Tuning a minibinder against flavodoxin

The binder covers a largely acidic surface of flavodoxin from Cytophagia, where loops bearing aromatic side chains lie beside a short stretch of helix. It has 84 residues and faces this surface with its first two helices and opening loop.

Target: MSDKKIAIIYGSDTGATENVANLLNDKIGPDKVELLEVSNISPDDFLRYEIILMGIPTWYIGELQSDWDYFFPKFKEIDFTGKRTAFFGLGDQLGYPDSFVDGIGILAEVVLKNGGEVFGYWSKDGYEFDESLGVAPSGDFYGLVLDDDNQHEMTEERIDKWLEQIKSDLA

Starting binder: NPDDPEDREEHRRRLARRRNDGNLALLAELRQRGDRKSVRQAISVIRHIIRYYEQNGDYAKYREYAALRQEQQRKLAEVVRRNQ

This is the structural model for those sequences.
Amino acid sequence: MSDKKIAIIYGSDTGATENVANLLNDKIGPDKVELLEVSNISPDDFLRYEIILMGIPTWYIGELQSDWDYFFPKFKEIDFTGKRTAFFGLGDQLGYPDSFVDGIGILAEVVLKNGGEVFGYWSKDGYEFDESLGVAPSGDFYGLVLDDDNQHEMTEERIDKWLEQIKSDLA
Amino acid sequence: NPDDPEDREEHRRRLARRRNDGNLALLAELRQRGDRKSVRQAISVIRHIIRYYEQNGDYAKYREYAALRQEQQRKLAEVVRRNQ
Repeated sequence: MSDKKIAIIYGSDTGATENVANLLNDKIGPDKVELLEVSNISPDDFLRYEIILMGIPTWYIGELQSDWDYFFPKFKEIDFTGKRTAFFGLGDQLGYPDSFVDGIGILAEVVLKNGGEVFGYWSKDGYEFDESLGVAPSGDFYGLVLDDDNQHEMTEERIDKWLEQIKSDLA
Repeated sequence: NPDDPEDREEHRRRLARRRNDGNLALLAELRQRGDRKSVRQAISVIRHIIRYYEQNGDYAKYREYAALRQEQQRKLAEVVRRNQ
């Protein structure tokens, strides 16, 4: 069993989400974090960590990133009781304004249904989109939302602000 | 059954192809509308089409859609000017 209490588990098509996962790993501290690609894990890997950050991009209407989609039948069966989870993801708010970052919401709703806790909700301020499954009933995004295609200059600032907001959740 | 790397790769290719087919259909719809919002969205959607063809090594299609994106950028400038 890993000595690390935090896992970052990500799926990435273009490498952009992988880059964010690496930045998060570096900023949180690689001595505290196990960095895992979803294509290389099993359901049991989720059970080894107290805190699980999940990264997923949305590059199309209503679909999960390909590796998350492949894993999803197994993901849906995971018992998240006692797990504290957070989400981050990239999307294209101009290209897909009706499904902006839907992937975050699809995963978060499974975690919540299966007994898990979600932290790291993120404000919709500064984004322009029409609809998103990634928006919780509260009106916030379920997690950190990034848009490198249209707002790339804001990415590291958004990451830093989000990490500061969730600092106590990571302890 | 353990994950089969070849099956996972086939899954990736199938989804990427379906996604690109959907983007091409969406692009055709957006070009038909031609209003400011549709042209802005088309420019963004074409970026994903370009990425698909680049990743699949179809450089003829890559260049075709790169040129189309430039055409849509010029059209956006015309539409914005007309609405001022």

All structures and binding outcomes here are computed estimates, and none has been measured. Each mutant is built on and compared with the reference, the best design so far. Residues belong to the binder unless marked as the target's.

1. Problem: Does D3Q with Q55H hurt binding? Solution: No, predicted binding is essentially unchanged. In the opening loop, Q3 gives up a salt bridge to target K74, while position 55 in helix 2 hardly engages either way. R47 also loses its bridges to target D92 and D149, so these charge pairs seem dispensable here. The starting design remains the reference.

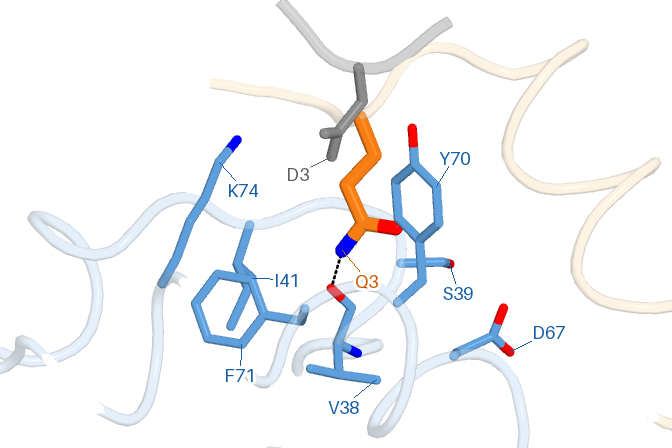
D3Q near target S39, Y70 and K74, with the old side chain gray, the new one orange and target residues blue. Only one of the repeated predictions is pictured each time, with dashes for its possible hydrogen bonds; the text goes by what most predictions agree on, which may be fewer bonds.

2. Problem: Do G22M and Q41Y push affinity up or down? Solution: Far down, by prediction, with no reliable bound structure. G22 in helix 1 only grazed target Y60, but Q41 in helix 2 hydrogen-bonded to the backbone of target G95 and lay against P97. A rigid ring may fit there poorly, though either replacement could be responsible.

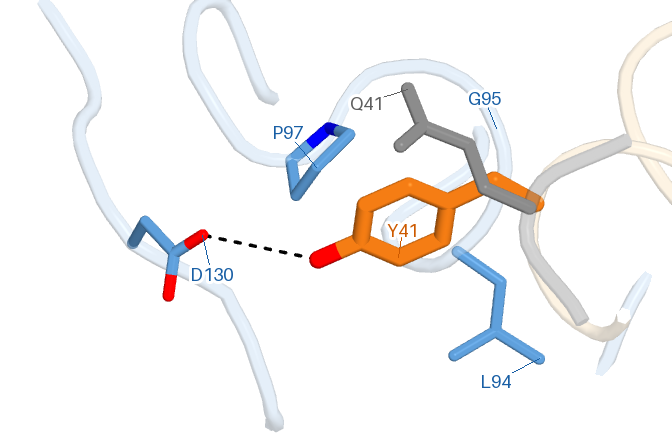
Q41Y beside target L94, G95 and P97.

3. Problem: Is the S44Q, R47N mutant a stronger binder? Solution: No, it is predicted to bind about as well. In helix 2, Q44 rests on target D92, L94 and G95 without serine's hydrogen bonds, and N47 loses arginine's salt bridges. Neither set of polar contacts appears essential.

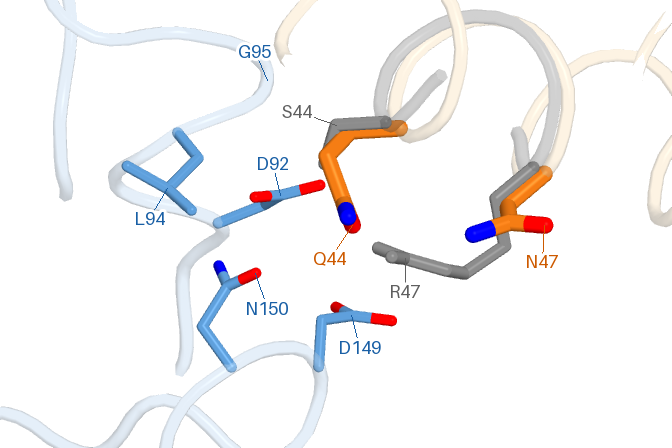
S44Q and R47N near target D92, L94 and D149.

4. Problem: Is H11F with N23V affinity-enhancing, affinity-reducing or neutral? Solution: Strongly affinity-reducing in the model, which finds no convincing placement. In helix 1, H11 hydrogen-bonded to target D69 and N23 to target Y96. Neither hydrophobic substitute can make such a bond, which may explain the loss.

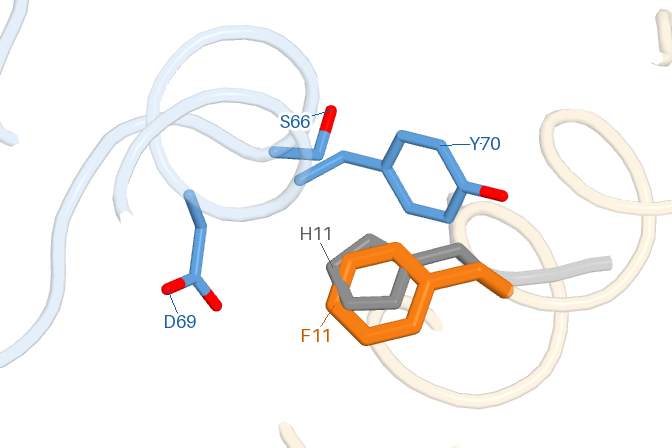
H11F beside target D69 and Y70.

5. Problem: Does R8Q with S44D hurt binding? Solution: Yes, it hurts predicted binding badly and leaves the binder's position uncertain. R8 in helix 1 leaned on target S39 and Y70, and S44 bonded to target D92. An aspartate beside that carboxylate is plausibly repelled, although losing R8 may also matter.

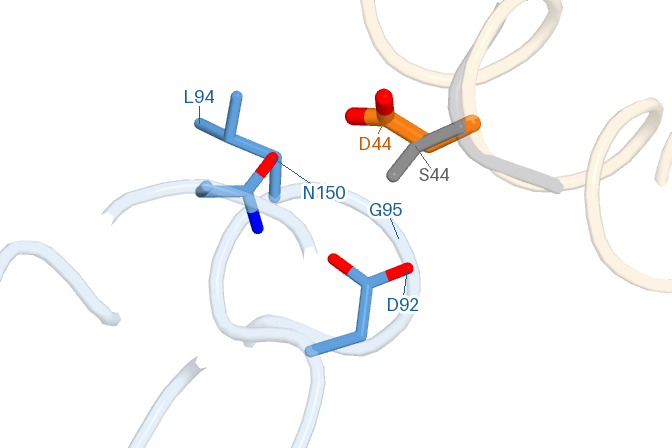
S44D, laid onto the reference's pose, near target D92, L94 and G95.

6. Problem: Which way do L15K and Q70E move affinity? Solution: Up, as computed, and both are carried forward. K15 in helix 1 keeps leucine's packing on target S66 and D69, adding salt bridges to target E63 and D69 and a hydrogen bond to the target L64 backbone. Position 70 in helix 3 makes no lasting contact, so lysine is the likelier contributor.

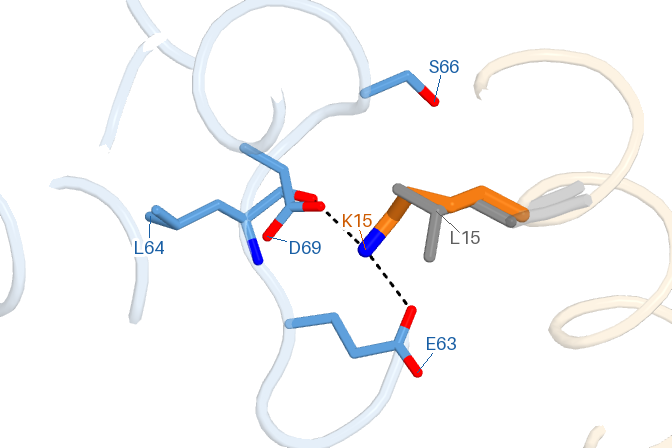
L15K among target E63, L64, S66 and D69.

7. Problem: Is the D4I, G22F mutant a stronger binder? Solution: No, its predicted affinity is similar, and the reference stands. I4 in the opening loop has no steady partner. F22 gains packing on target Y60 and I61, but N23 slips off Y60, and N1 and D7 lose contacts with target Y70, perhaps cancelling the gain.

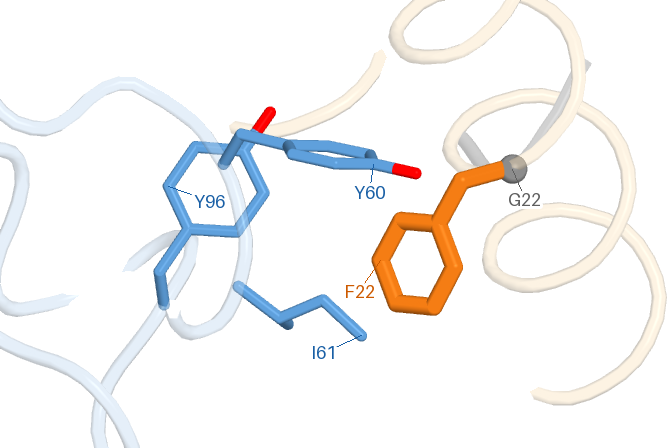
G22F beside target Y60 and I61.

8. Problem: How would you categorise D3R with Q41V? Solution: As sharply affinity-reducing by prediction, with no trustworthy complex. R3 puts a positive charge where aspartate paired with target K74, and valine cannot make glutamine's bond to target G95. Since position 3 tolerated losing its bridge, charge reversal or the loss of Q41 is the likelier cause.

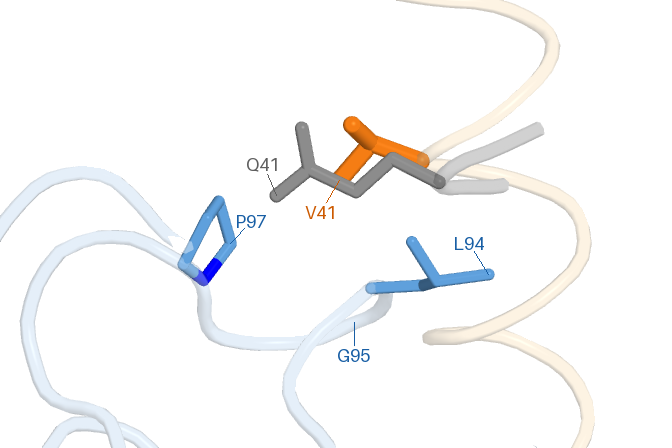
Q41V near target L94, G95 and P97.

9. Problem: Does D3I with R19M hurt binding? Solution: No, modelled binding hardly moves. The bridge to target K74 again seems expendable. In helix 1, M19 gives up arginine's salt bridge to target D13 but lies against target W59 and Y60, so aromatic packing may compensate.

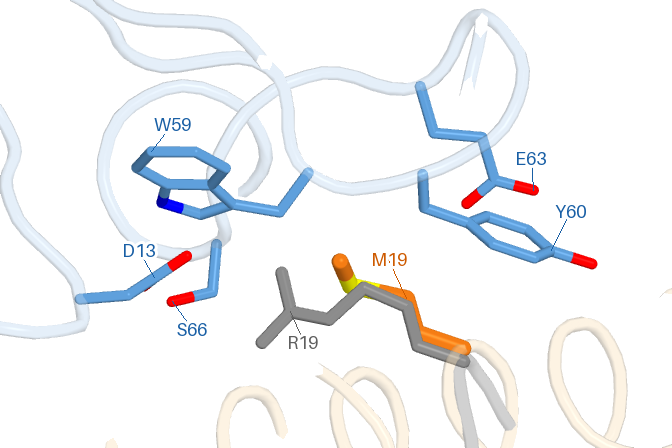
R19M near target D13, W59 and Y60.

10. Problem: Do R19F and N23Y raise or lower affinity? Solution: They lower predicted affinity greatly. F19 touches target Y60 and E63 without bridging to D13. Y23 trades asparagine's hydrogen bond to target Y96 for one to the target W59 backbone, and S44 loses its bond to target D92. Two new rings around target Y60 may be too crowded.

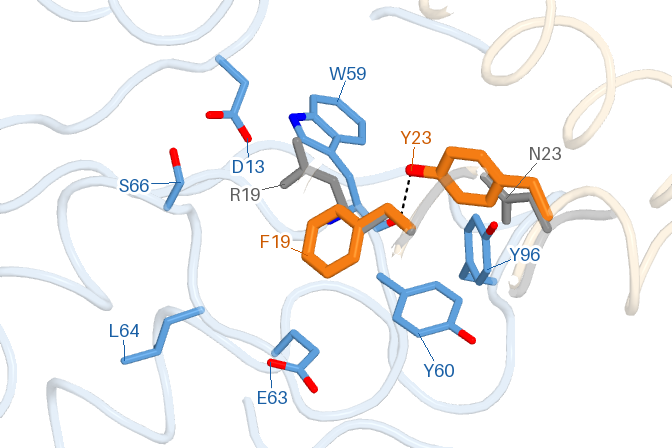
R19F and N23Y around target W59, Y60, E63 and Y96.

11. Problem: Is the A16H, S44A mutant a stronger binder? Solution: Yes, it is predicted to be stronger and becomes the reference. Where alanine made no steady contact from helix 1, H16 hydrogen-bonds to target D13 and S66. A44 sheds serine's hydrogen bonds but still meets target L94. Histidine's reach could explain the gain, though neither replacement is tested alone.

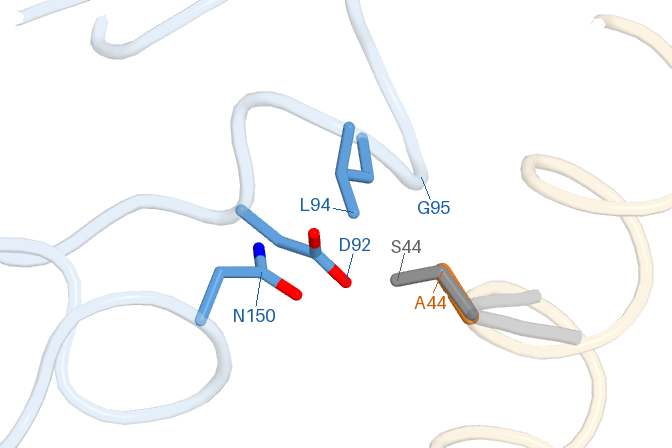
S44A beside target D92, L94 and G95.

12. Problem: Which category fits R19W with Q41R? Solution: Affinity-neutral in the prediction, so neither is kept. W19 exchanges the bridge to target D13 for packing on it and a hydrogen bond to target E63, while staying on Y60. R41 preserves the bond to the target G95 backbone, suggesting that a long, flexible donor suits this position.

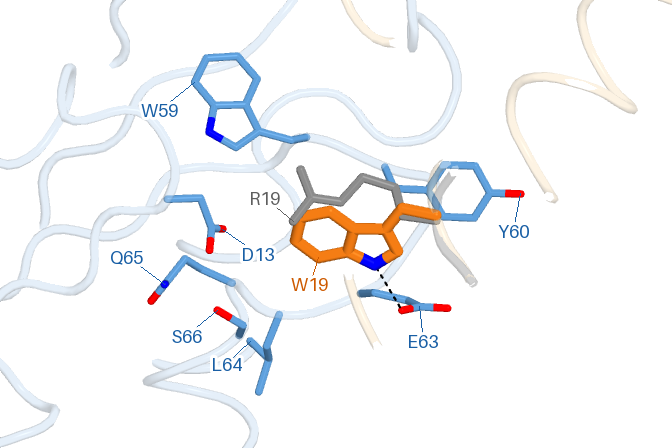
R19W among target D13, W59, Y60 and E63.

13. Problem: Does K15M with Y62A hurt binding? Solution: No, it helps predicted binding, and both join the reference. M15 still packs on target E63, S66 and D69 but loses lysine's salt bridges and hydrogen bond. Position 62 in helix 3 has no stable contact either way. The contacts do not explain the gain; perhaps a long, unbranched chain matters more at 15 than charge.

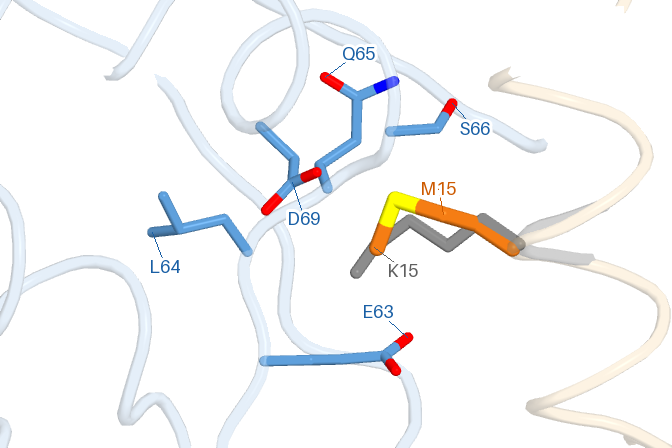
K15M against target E63, S66 and D69.

14. Problem: Do R19L and R51K push affinity up or down? Solution: Down, in the model. L19 touches target Y60 and E63 but loses arginine's bridges to target D13 and E63 and its packing on W59, while H16 loses its bond to target S66. K51 in helix 2 still pairs with target D149. Leucine may be too short, though K51 is not cleared.

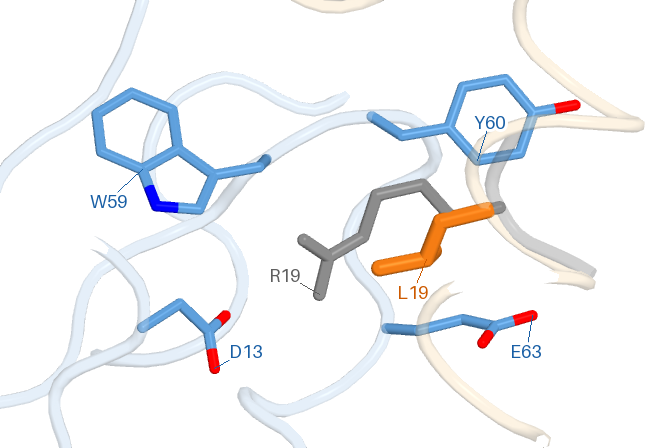
R19L near target D13, W59, Y60 and E63.

15. Problem: Is the R8L, H11G mutant a stronger binder? Solution: No, it is predicted to be much weaker. L8 keeps contact with target Y70 but not S39. G11 loses both the bond to target D69 and the packing on Y70, and D7 lets go of that tyrosine too. Glycine may also loosen the helix.

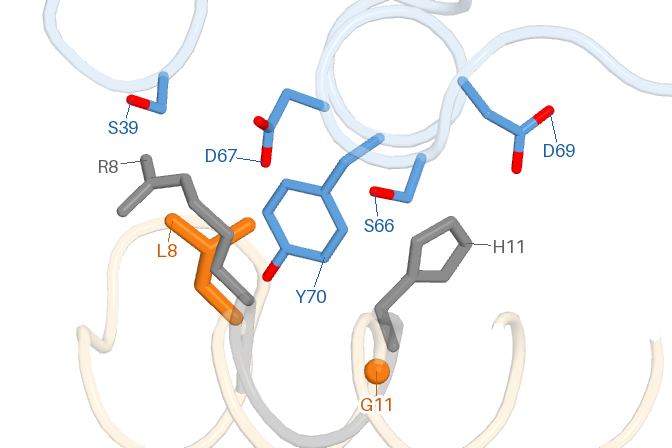
R8L and H11G near target S39, D69 and Y70.

16. Problem: How would you classify Q41L with R47H? Solution: As heavily affinity-reducing by prediction, with no dependable binding arrangement. R47 paired with target D149, but was replaceable earlier. Suspicion therefore falls on leucine, which cannot donate a side-chain hydrogen bond to target G95.

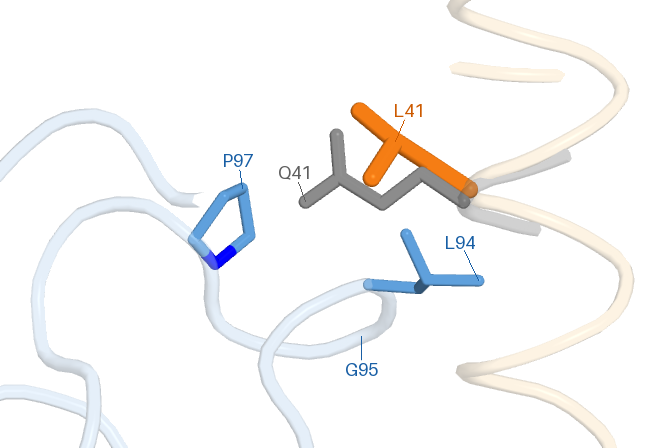
Q41L beside target L94, G95 and P97.

17. Problem: Does H11F with R40E hurt binding? Solution: Yes, predicted binding suffers greatly. F11 packs on target D69 and Y70 without histidine's hydrogen bond, and D7 again leaves Y70, suggesting that a ring alone is not enough. R40 in helix 2 only brushed target L94, though E40 adds negative charge near an acidic surface.

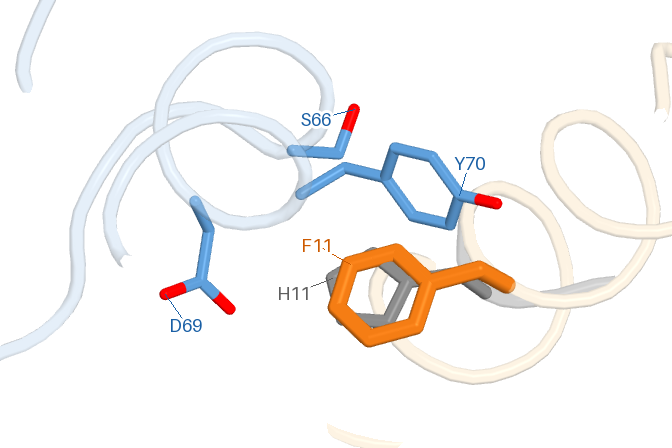
H11F against target D69 and Y70.

18. Problem: Which way do A44F and R51K move affinity? Solution: Steeply down, as computed. F44 still meets target L94 and K51 still pairs with target D149. R47 shifts from D149 to target D92 and N150, and R40 gains a bridge to target E128. The bulky ring may displace its neighbours, but the contacts give no clear cause, and R51K appears in both of the weakened mutants that test it.

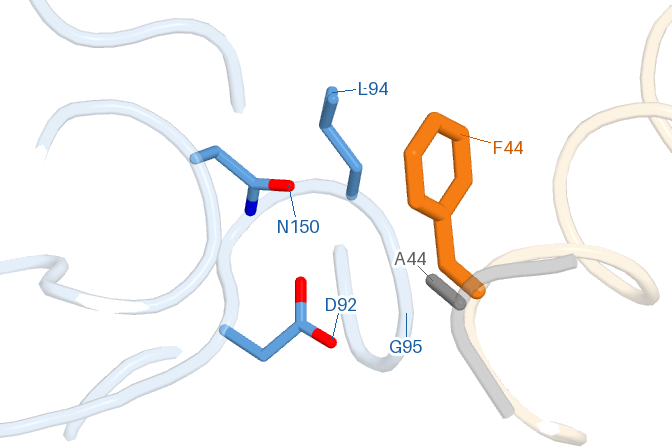
A44F near target D92, L94 and N150.

The best design overall is mutant 13, carrying L15M, A16H, S44A, Y62A and Q70E. It is predicted to bind far better than the start, with a confidently modelled interface.

Final binder: NPDDPEDREEHRRRMHRRRNDGNLALLAELRQRGDRKSVRQAIAVIRHIIRYYEQNGDYAKAREYAALREEQQRKLAEVVRRNQ

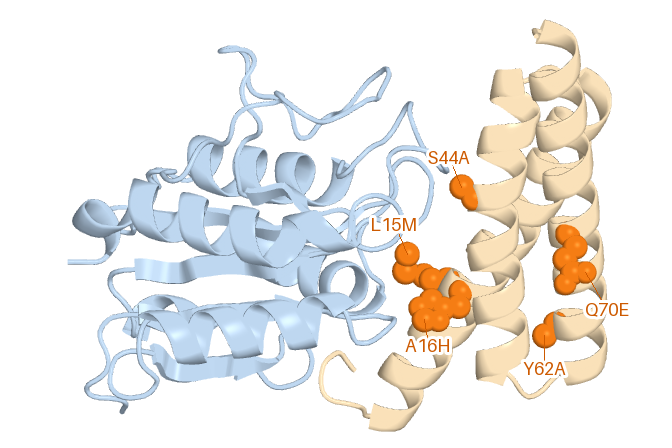
The final complex, with the target pale blue, the binder pale orange and side chains that differ from the start as orange spheres.

What does this target want? Because replacements come in pairs, each preference is an inference. Along helix 1, the predictions favor keeping R8 and H11 against target Y70, with histidine bonding to target D69. They favor a long, unbranched chain at 15, histidine at 16 to reach target D13 and S66, and N23 bonding to target Y96. Position 19 accepts arginine, methionine or tryptophan against target Y60.

Along helix 2, they favor a flexible donor at 41, glutamine or arginine, for the target G95 backbone, and a small, uncharged residue at 44, although glutamine is tolerated. R51 is safest kept beside target D149, and H48, never varied, rests on target W59 and Y96. The salt bridges from positions 3 and 47 seem optional. The predictions argue against hydrophobic or bulky ring substitutes at 11, 23 and 41, glycine at 11, and aspartate or phenylalanine at 44.